The target was a phage protein from Eubacterium, or possibly one domain of it: MAEQKIHDINKVKVDGVEVSISKARLEDIETIEAMSDMQAGDALAIIPLFRKLFGDDYTRIKTELKGDNETLSIEKMSEWFGAVLEELGAKN

The starting binder was a nanobody, numbered sequentially along its chain: QVQLQESGGGLVQAGGSLRLSCAGSGRTSSIFIMAWFRQAPGKEREFVSSILQFGGHTVYRDSVKGRFTIARDNAANAVYLQMNSLKPEDTAVYYCAAFILRGFRYYWGQGTQVTVSS

The two are predicted to dock like this:
């Protein structure tokens, strides 16, 4: 398989919500710690993962995903995140 | 739905090596984490290693660091666990698992037996 170049910052837009995911944040030790906690069965460790991965965009992303609704569920945010990863080609 | 199939288990003497494989089929683009867990008789299933589908970052249980290596083949939708310097305490059924953000849960393979004789 041919090697593809990986950018330091990856931008995608899903359901009208744009996100930038940097390689540096993916490699951050606290991101990896949140992943390890999820792996140990603490599914709510996805919340610190979102905070680390999205940084200053986290509040904006939540607001935009929430839209006119009173609440934003973890399932909706997680499904949106899954679609973001699909657009980024994470399955490669 | 994601379907996972493990292979590569078997009987090996202490100090030996095995390479486990896990092939995924179905909607594999929704997988967030590919992981290996193991379960010895009478014990709880325990984490062994995982790899993040985006970026390829790996995590290992402390007791296998330096001996086991997880790797991904994106073209084949597969993940591997290279197990070196095997010890009798590594004897277990090894399960491939995929954490999928839709549904917020792990999906599991059927497991493959690894037996390490002293």

All structures and effects on binding described here were computed, and none was measured in the laboratory.

The first mutant changed Ser29 to Ala in CDR1 of the nanobody, whose contacts were unknown because it had no reliable placement on the target. The replacement was predicted to be harmless but brought no gain. Removing the hydroxyl left the placement unsettled, and the starting design remained the incumbent, the best design so far.

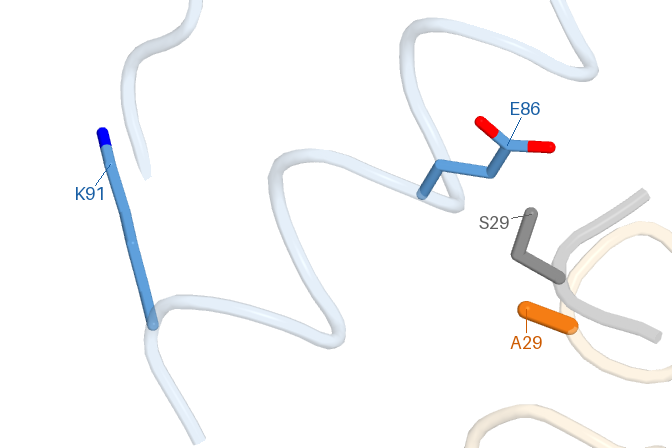
Ser29 to Ala is shown with target Glu86 and Lys91, the old side chain in gray, the new one in orange and the target's residues in blue. Only one of the repeated predictions is pictured each time, with dashes for its possible hydrogen bonds; the description keeps to bonds found in a majority of the models.

Two CDR2 replacements came next, Ser50 to His and His57 to Arg, again at positions without assignable contacts. Together they were expected to reduce affinity, and the pair was dropped. The complex was still too uncertain to suggest why.

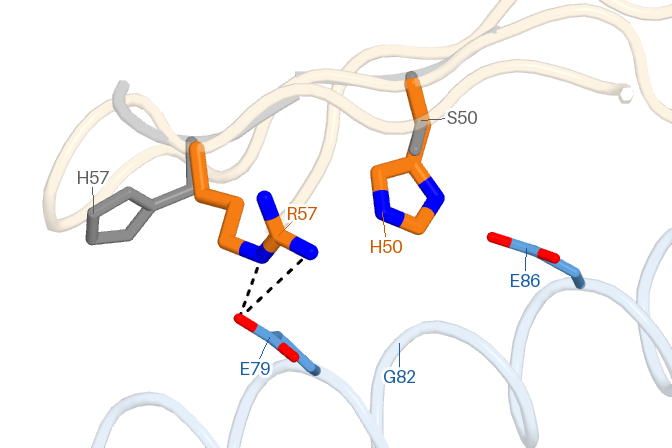
Ser50 to His and His57 to Arg appear with target Glu79, Gly82 and Glu86, the old binder overlaid on the new pose.

His57 to Arg was then made alone in the starting design. It was expected to enhance affinity greatly, and this mutant became the incumbent. The nanobody now had a well-defined pose, in which Arg57 lay against target Ile32, hydrogen-bonded to target Ser36 and made a backbone hydrogen bond to target Gln39. Arginine's reach and hydrogen-bond donors probably suited this partly polar stretch of helix. The comparison also pointed to His50 as the liability in the preceding pair.

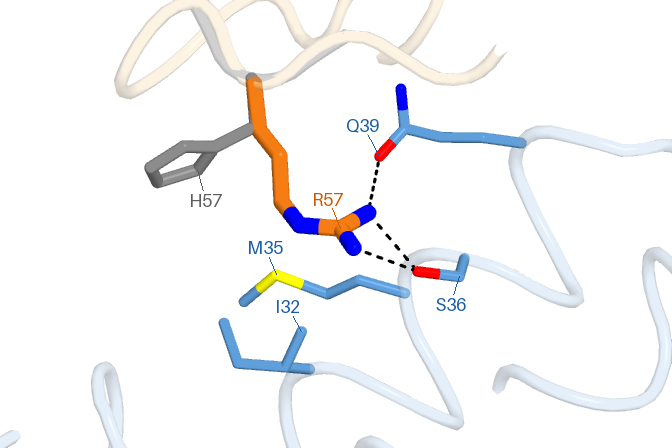
His57 to Arg appears with target Ile32, Met35, Ser36 and Gln39, the old binder overlaid on the new pose.

Ser50 to Lys replaced a residue that nestled against target Gln39 and hydrogen-bonded to both its backbone and its side chain. This was predicted to be very harmful. No dependable pose remained, plausibly because a long, charged side chain could not fit where the small hydroxyl had.

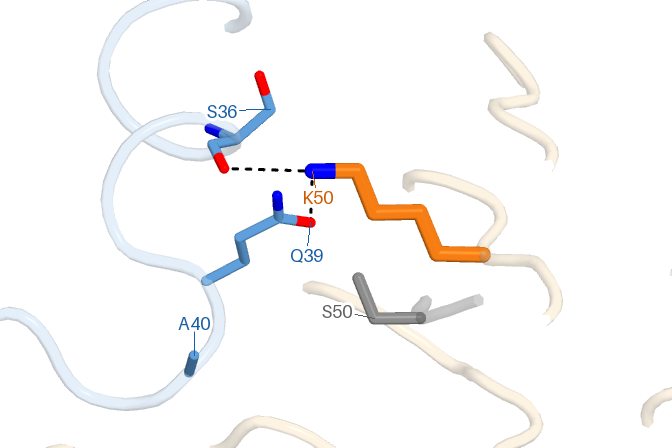
Ser50 to Lys is shown with target Ser36, Gln39 and Ala40.

The next mutant combined Phe32 to Asn in CDR1 with Phe104 to Ile in CDR3. Phe32 had touched target Met38, Phe81 and Leu85, while Phe104 had covered target Ala43, Leu44, Ile46, Ile74 and Glu75. Affinity was expected to fall sharply. The placement became uncertain, probably because two largely hydrophobic patches lost their aromatic partners, although the blame could not be divided.

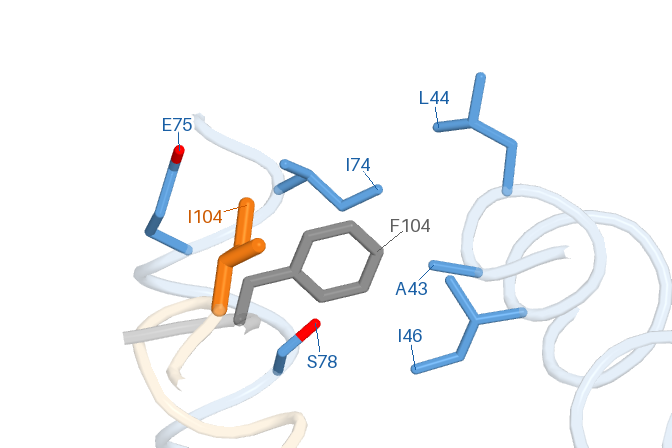
Phe104 to Ile is overlaid on the earlier pose, among target Ala43, Leu44, Ile46, Ile74, Glu75 and Ser78.

Arg102 to Lys and Phe104 to Met altered that same CDR3 ring along with an arginine that formed a salt bridge to target Glu79. The prediction was again one of severe harm, with no trustworthy pose. Since charge and hydrophobicity were both conserved, shape seemed to matter at one or both positions.

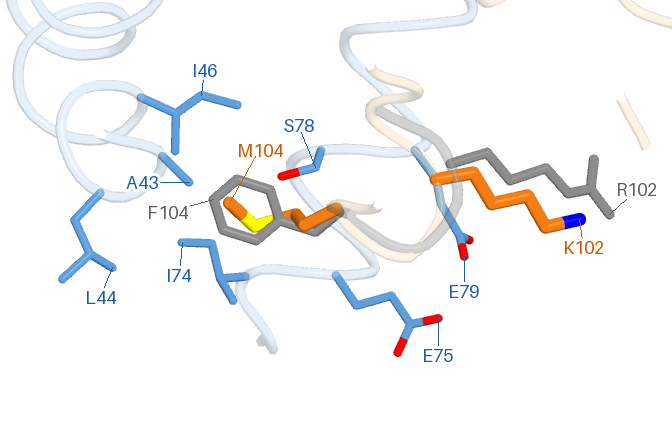
Arg102 to Lys and Phe104 to Met are shown with target residues including Ala43, Ile46, Ile74 and Glu79.

In CDR2, Phe54 to Leu exchanged a ring that rested on target Met35 and Leu85. The replacement was expected to reduce affinity substantially. Leu54 touched target Leu26 instead, suggesting that the shorter, branched side chain could not fill the original site, despite being hydrophobic.

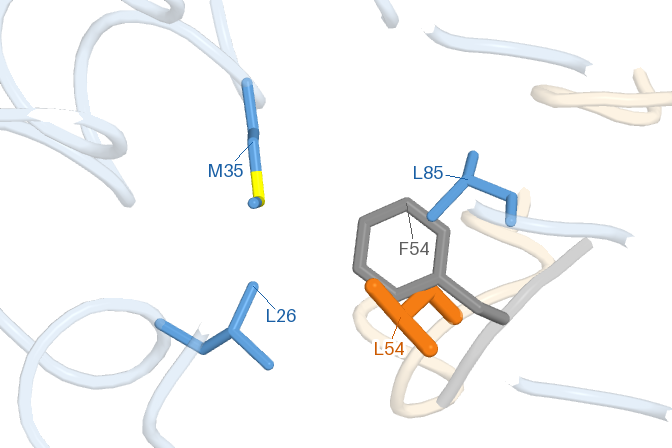
Phe54 to Leu is shown with target Leu26, Met35 and Leu85.

Phe54 to Ile was paired with Phe104 to Tyr, changing the rings at target Met35 and Leu85 and at the patch around target Ile46. This mutant was predicted to be highly harmful to binding, and it could not be placed reliably. Branching at position 54 or a new hydroxyl in mostly nonpolar surroundings at position 104 could have been responsible.

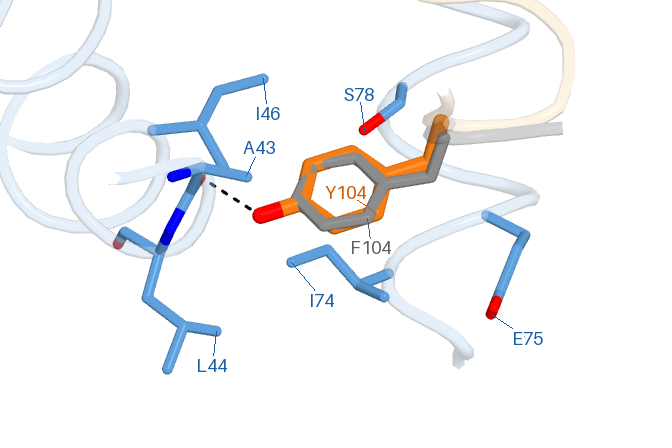
Phe104 to Tyr is shown among target Ala43, Leu44, Ile46, Ile74, Glu75 and Ser78.

Leu101 to Pro changed a CDR3 residue lying along target Ser78, Phe81 and Gly82. A reduction in affinity was expected. Pro101 kept the latter two contacts and made a backbone hydrogen bond to target Ser78, which binder Phe104 now touched too. Binder Arg102 left target Glu79, and both it and binder Arg27 formed salt bridges with target Glu86. These gains apparently did not offset the lost contacts or the constraint that proline placed on the loop.

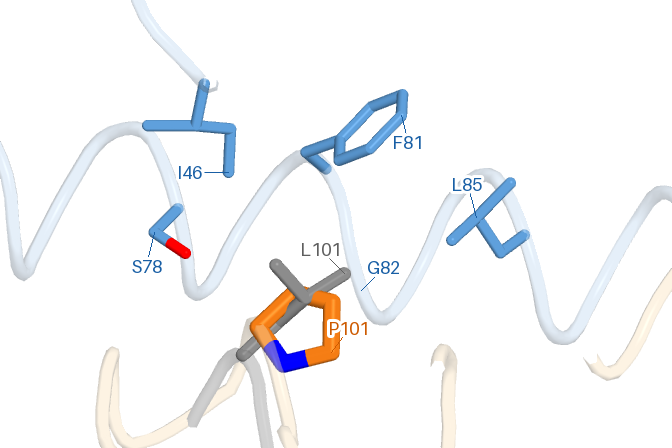
Leu101 to Pro appears with target Ile46, Ser78, Phe81, Gly82 and Leu85.

Ile51 to Lys involved a CDR2 residue that only grazed target Gln39. It was predicted to be very harmful, and the pose lost its definition. So slight a contact did not explain this. The isoleucine may instead have supported the nanobody's own fold, where a charge would be hard to accommodate.

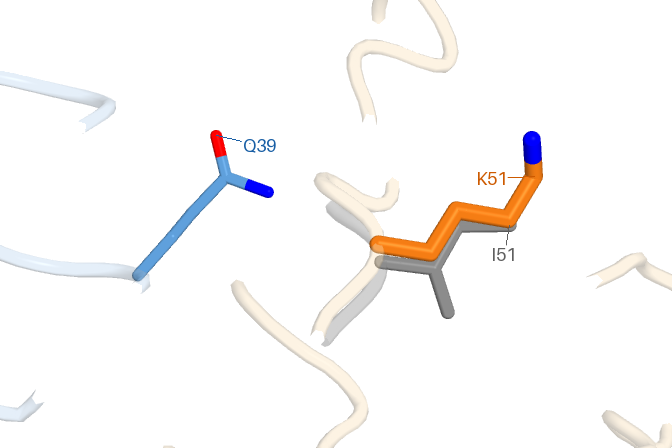
Ile51 to Lys is shown with target Gln39.

Gln53 to Glu and Phe54 to Met were made together in CDR2. Gln53 had no persistent partner on the target, whereas Phe54 touched target Met35 and Leu85. The pair was predicted to be helpful and joined Arg57 in the incumbent. Glu53 likewise found no lasting partner, Met54 kept target Leu85, and binder Phe32 took up target Met35, while binder Ser50 lost its hydrogen bond to the side chain of target Gln39. Flexible, unbranched methionine may have fitted where leucine had not, but neither replacement could be credited alone.

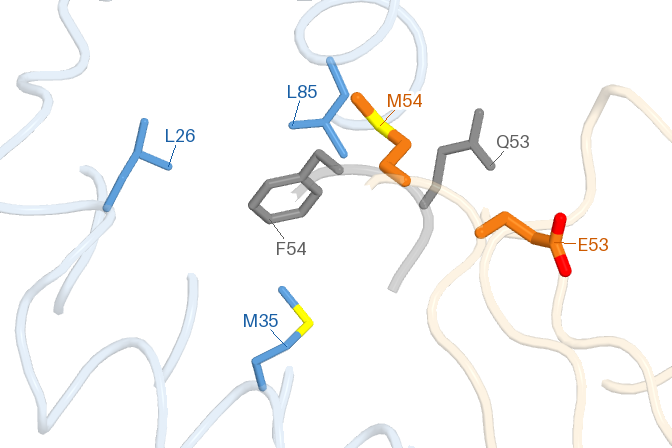
Gln53 to Glu and Phe54 to Met appear with target Leu26, Met35 and Leu85.

Phe99 to Leu shrank a CDR3 side chain that sat against target Met38 and Ala43. This was expected to reduce affinity greatly. The mutant had no settled placement, suggesting that the nonpolar surface there needed the breadth of the ring.

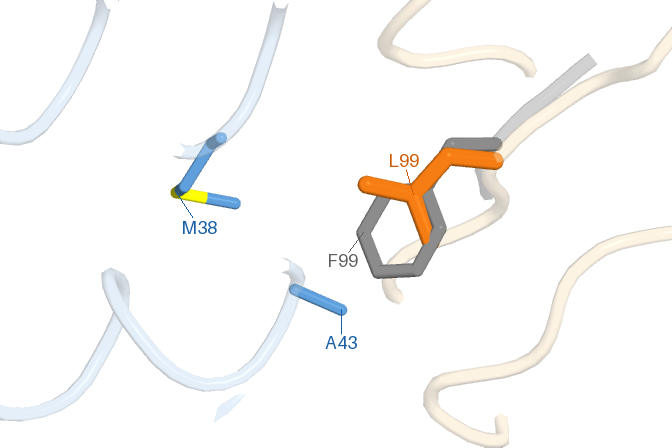
Phe99 to Leu is shown with target Met38 and Ala43.

Ser50 to Asp replaced the serine that still touched target Gln39 and hydrogen-bonded to its backbone. Considerable harm was predicted. Asp50 hydrogen-bonded to target Gln39 and to the backbone of target Ala40, but binder Phe32 lost target Met35, and the nanobody's framework Phe47 lost target Gln39. Taken with histidine and lysine, this suggested a tight site that tolerated neither bulk nor charge.

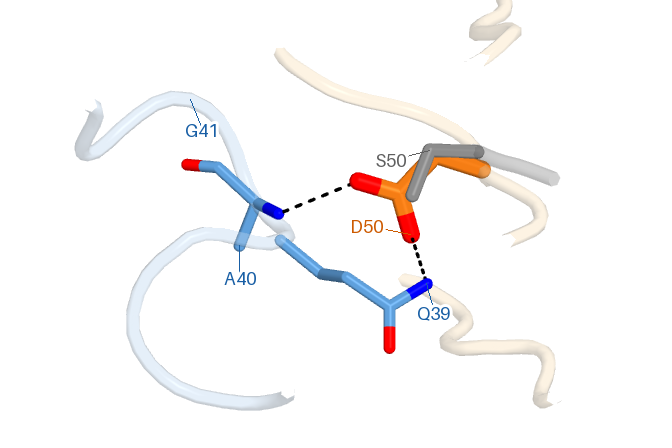
Ser50 to Asp is shown with target Gln39, Ala40 and Gly41.

Arg102 to Tyr exchanged the CDR3 residue that leaned on target Glu79 and paired with its charge. A large drop in affinity was expected, and the binding geometry became unclear. Neutral tyrosine could not form a salt bridge, which probably mattered beside this acidic helix.

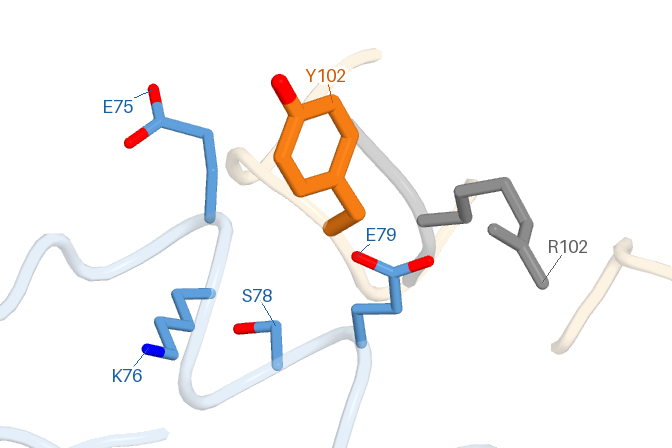
Arg102 to Tyr is overlaid on the earlier pose, with target Glu75, Lys76, Ser78 and Glu79.

Further along CDR3, Tyr106 to His changed a residue that merely brushed target Met38 and Gly41. The replacement was predicted to be strongly harmful and left no reliable pose. Those marginal contacts offered little explanation, though the tyrosine may have helped hold the loop in shape.

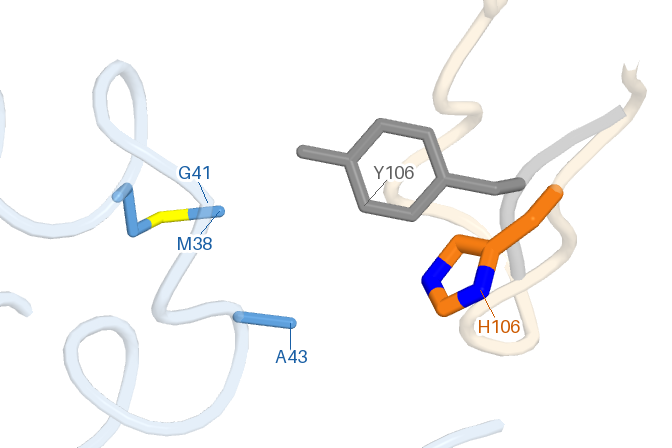
Tyr106 to His is overlaid on the earlier pose, with target Met38, Gly41 and Ala43.

Arg57 to Leu replaced the CDR2 arginine, which at this stage hydrogen-bonded to target Ser36 and Gln39. It was expected to reduce affinity steeply. The placement became doubtful, consistent with a need for side-chain hydrogen bonds that leucine could not supply.

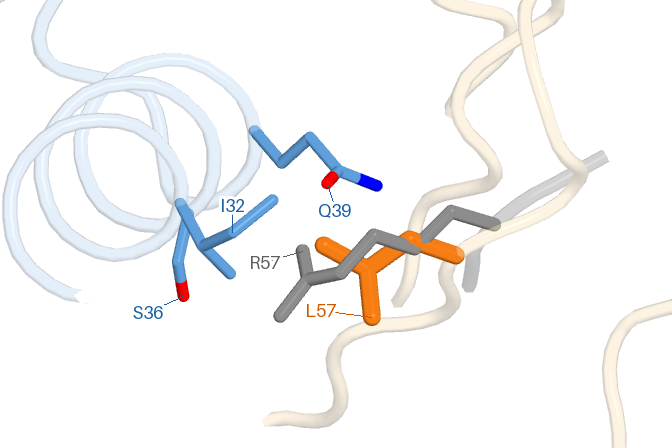
Arg57 to Leu is shown with target Ile32, Ser36 and Gln39.

Gly103 to Arg added a side chain at a CDR3 position that scarcely met target Glu75. This was expected to enhance affinity, and it was carried into the incumbent. Arg103 itself still only skimmed that glutamate, but its neighbors shifted. Binder Leu101 traded packing against target Ser78 for a backbone hydrogen bond to it, and binder Arg102 reached target Gly82 and moved its salt bridge from target Glu79 to Glu86. Binder Phe32 lost target Met38. The benefit may have come from a less flexible loop or from added positive charge near an acidic surface. The new salt bridge was no guarantee by itself, since the Pro101 mutant had also formed it.

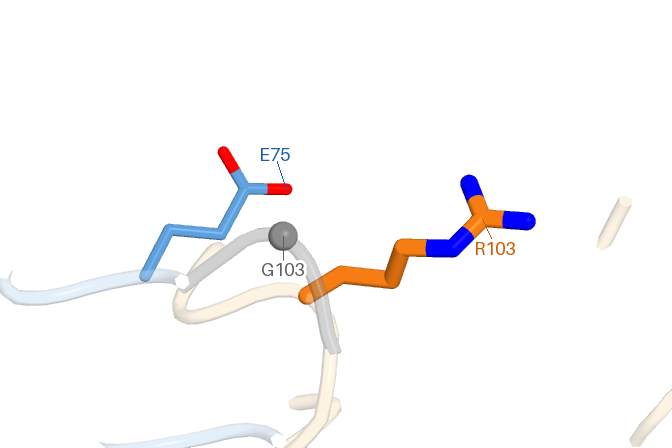
Gly103 to Arg is shown with target Glu75.

Arg57 to Leu was then combined with Arg102 to Lys. Arg57 had hydrogen-bonded to target Gln39, and Arg102 had touched target Glu79 and Gly82 while pairing with target Glu86. The combination was predicted to be very harmful. Lys102 preserved the arginine's contacts, and binder Phe32 regained target Met38. Leu57 touched target Ile32 and kept the backbone hydrogen bond to target Gln39, but lost the side-chain one. That loss was the likelier cause, given the earlier result for Leu57 alone, although lysine could have contributed.

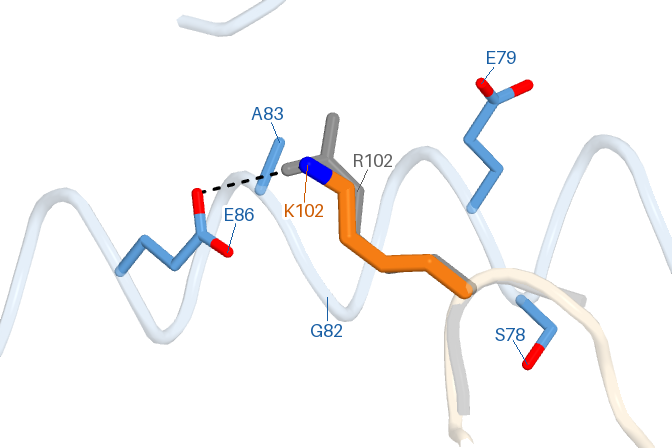
Arg102 to Lys appears with target Ser78, Glu79, Gly82, Ala83 and Glu86.

The best design overall carried His57 to Arg, Gln53 to Glu, Phe54 to Met and Gly103 to Arg. It had a confidently modelled interface and was predicted to bind far better than the starting nanobody.

Its sequence was: QVQLQESGGGLVQAGGSLRLSCAGSGRTSSIFIMAWFRQAPGKEREFVSSILEMGGRTVYRDSVKGRFTIARDNAANAVYLQMNSLKPEDTAVYYCAAFILRRFRYYWGQGTQVTVSS

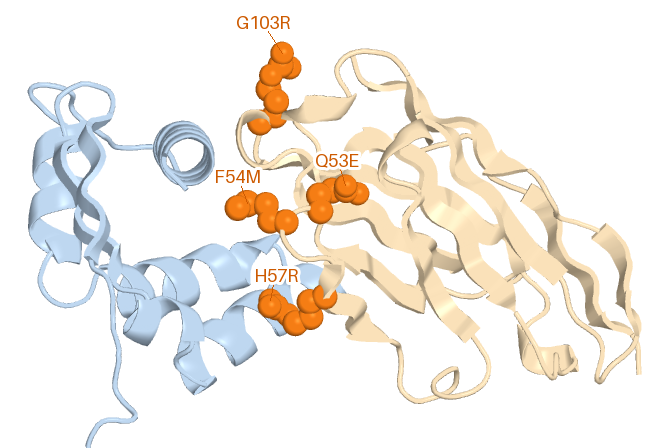
The whole final complex is shown with the target in pale blue, the binder in pale orange and the side chains that differ from the start as orange spheres.

Against this target, the predictions favored a polar grip on target Gln39, supplied by a small, neutral serine at binder position 50 and a long, hydrogen-bonding arginine at 57. Binder Ile33, Phe47, Leu52 and Val59 packed along the same target helix, though they were never varied. The target's hydrophobic surface was best served by aromatic rings at binder positions 99 and, judging from paired replacements, 32 and 104. Leucine was preferred at 101, and methionine at 54 did well in company with Glu53. Toward the acidic helix bearing target Glu75, Glu79 and Glu86, the predictions favored arginines at binder positions 102 and 103.

They disfavored bulk or charge at binder position 50, branched aliphatic side chains at 54, leucine at 57 or 99, proline at 101 and tyrosine at 102. They also argued for keeping binder Ile51 and Tyr106, which hardly touched the target yet were costly to replace.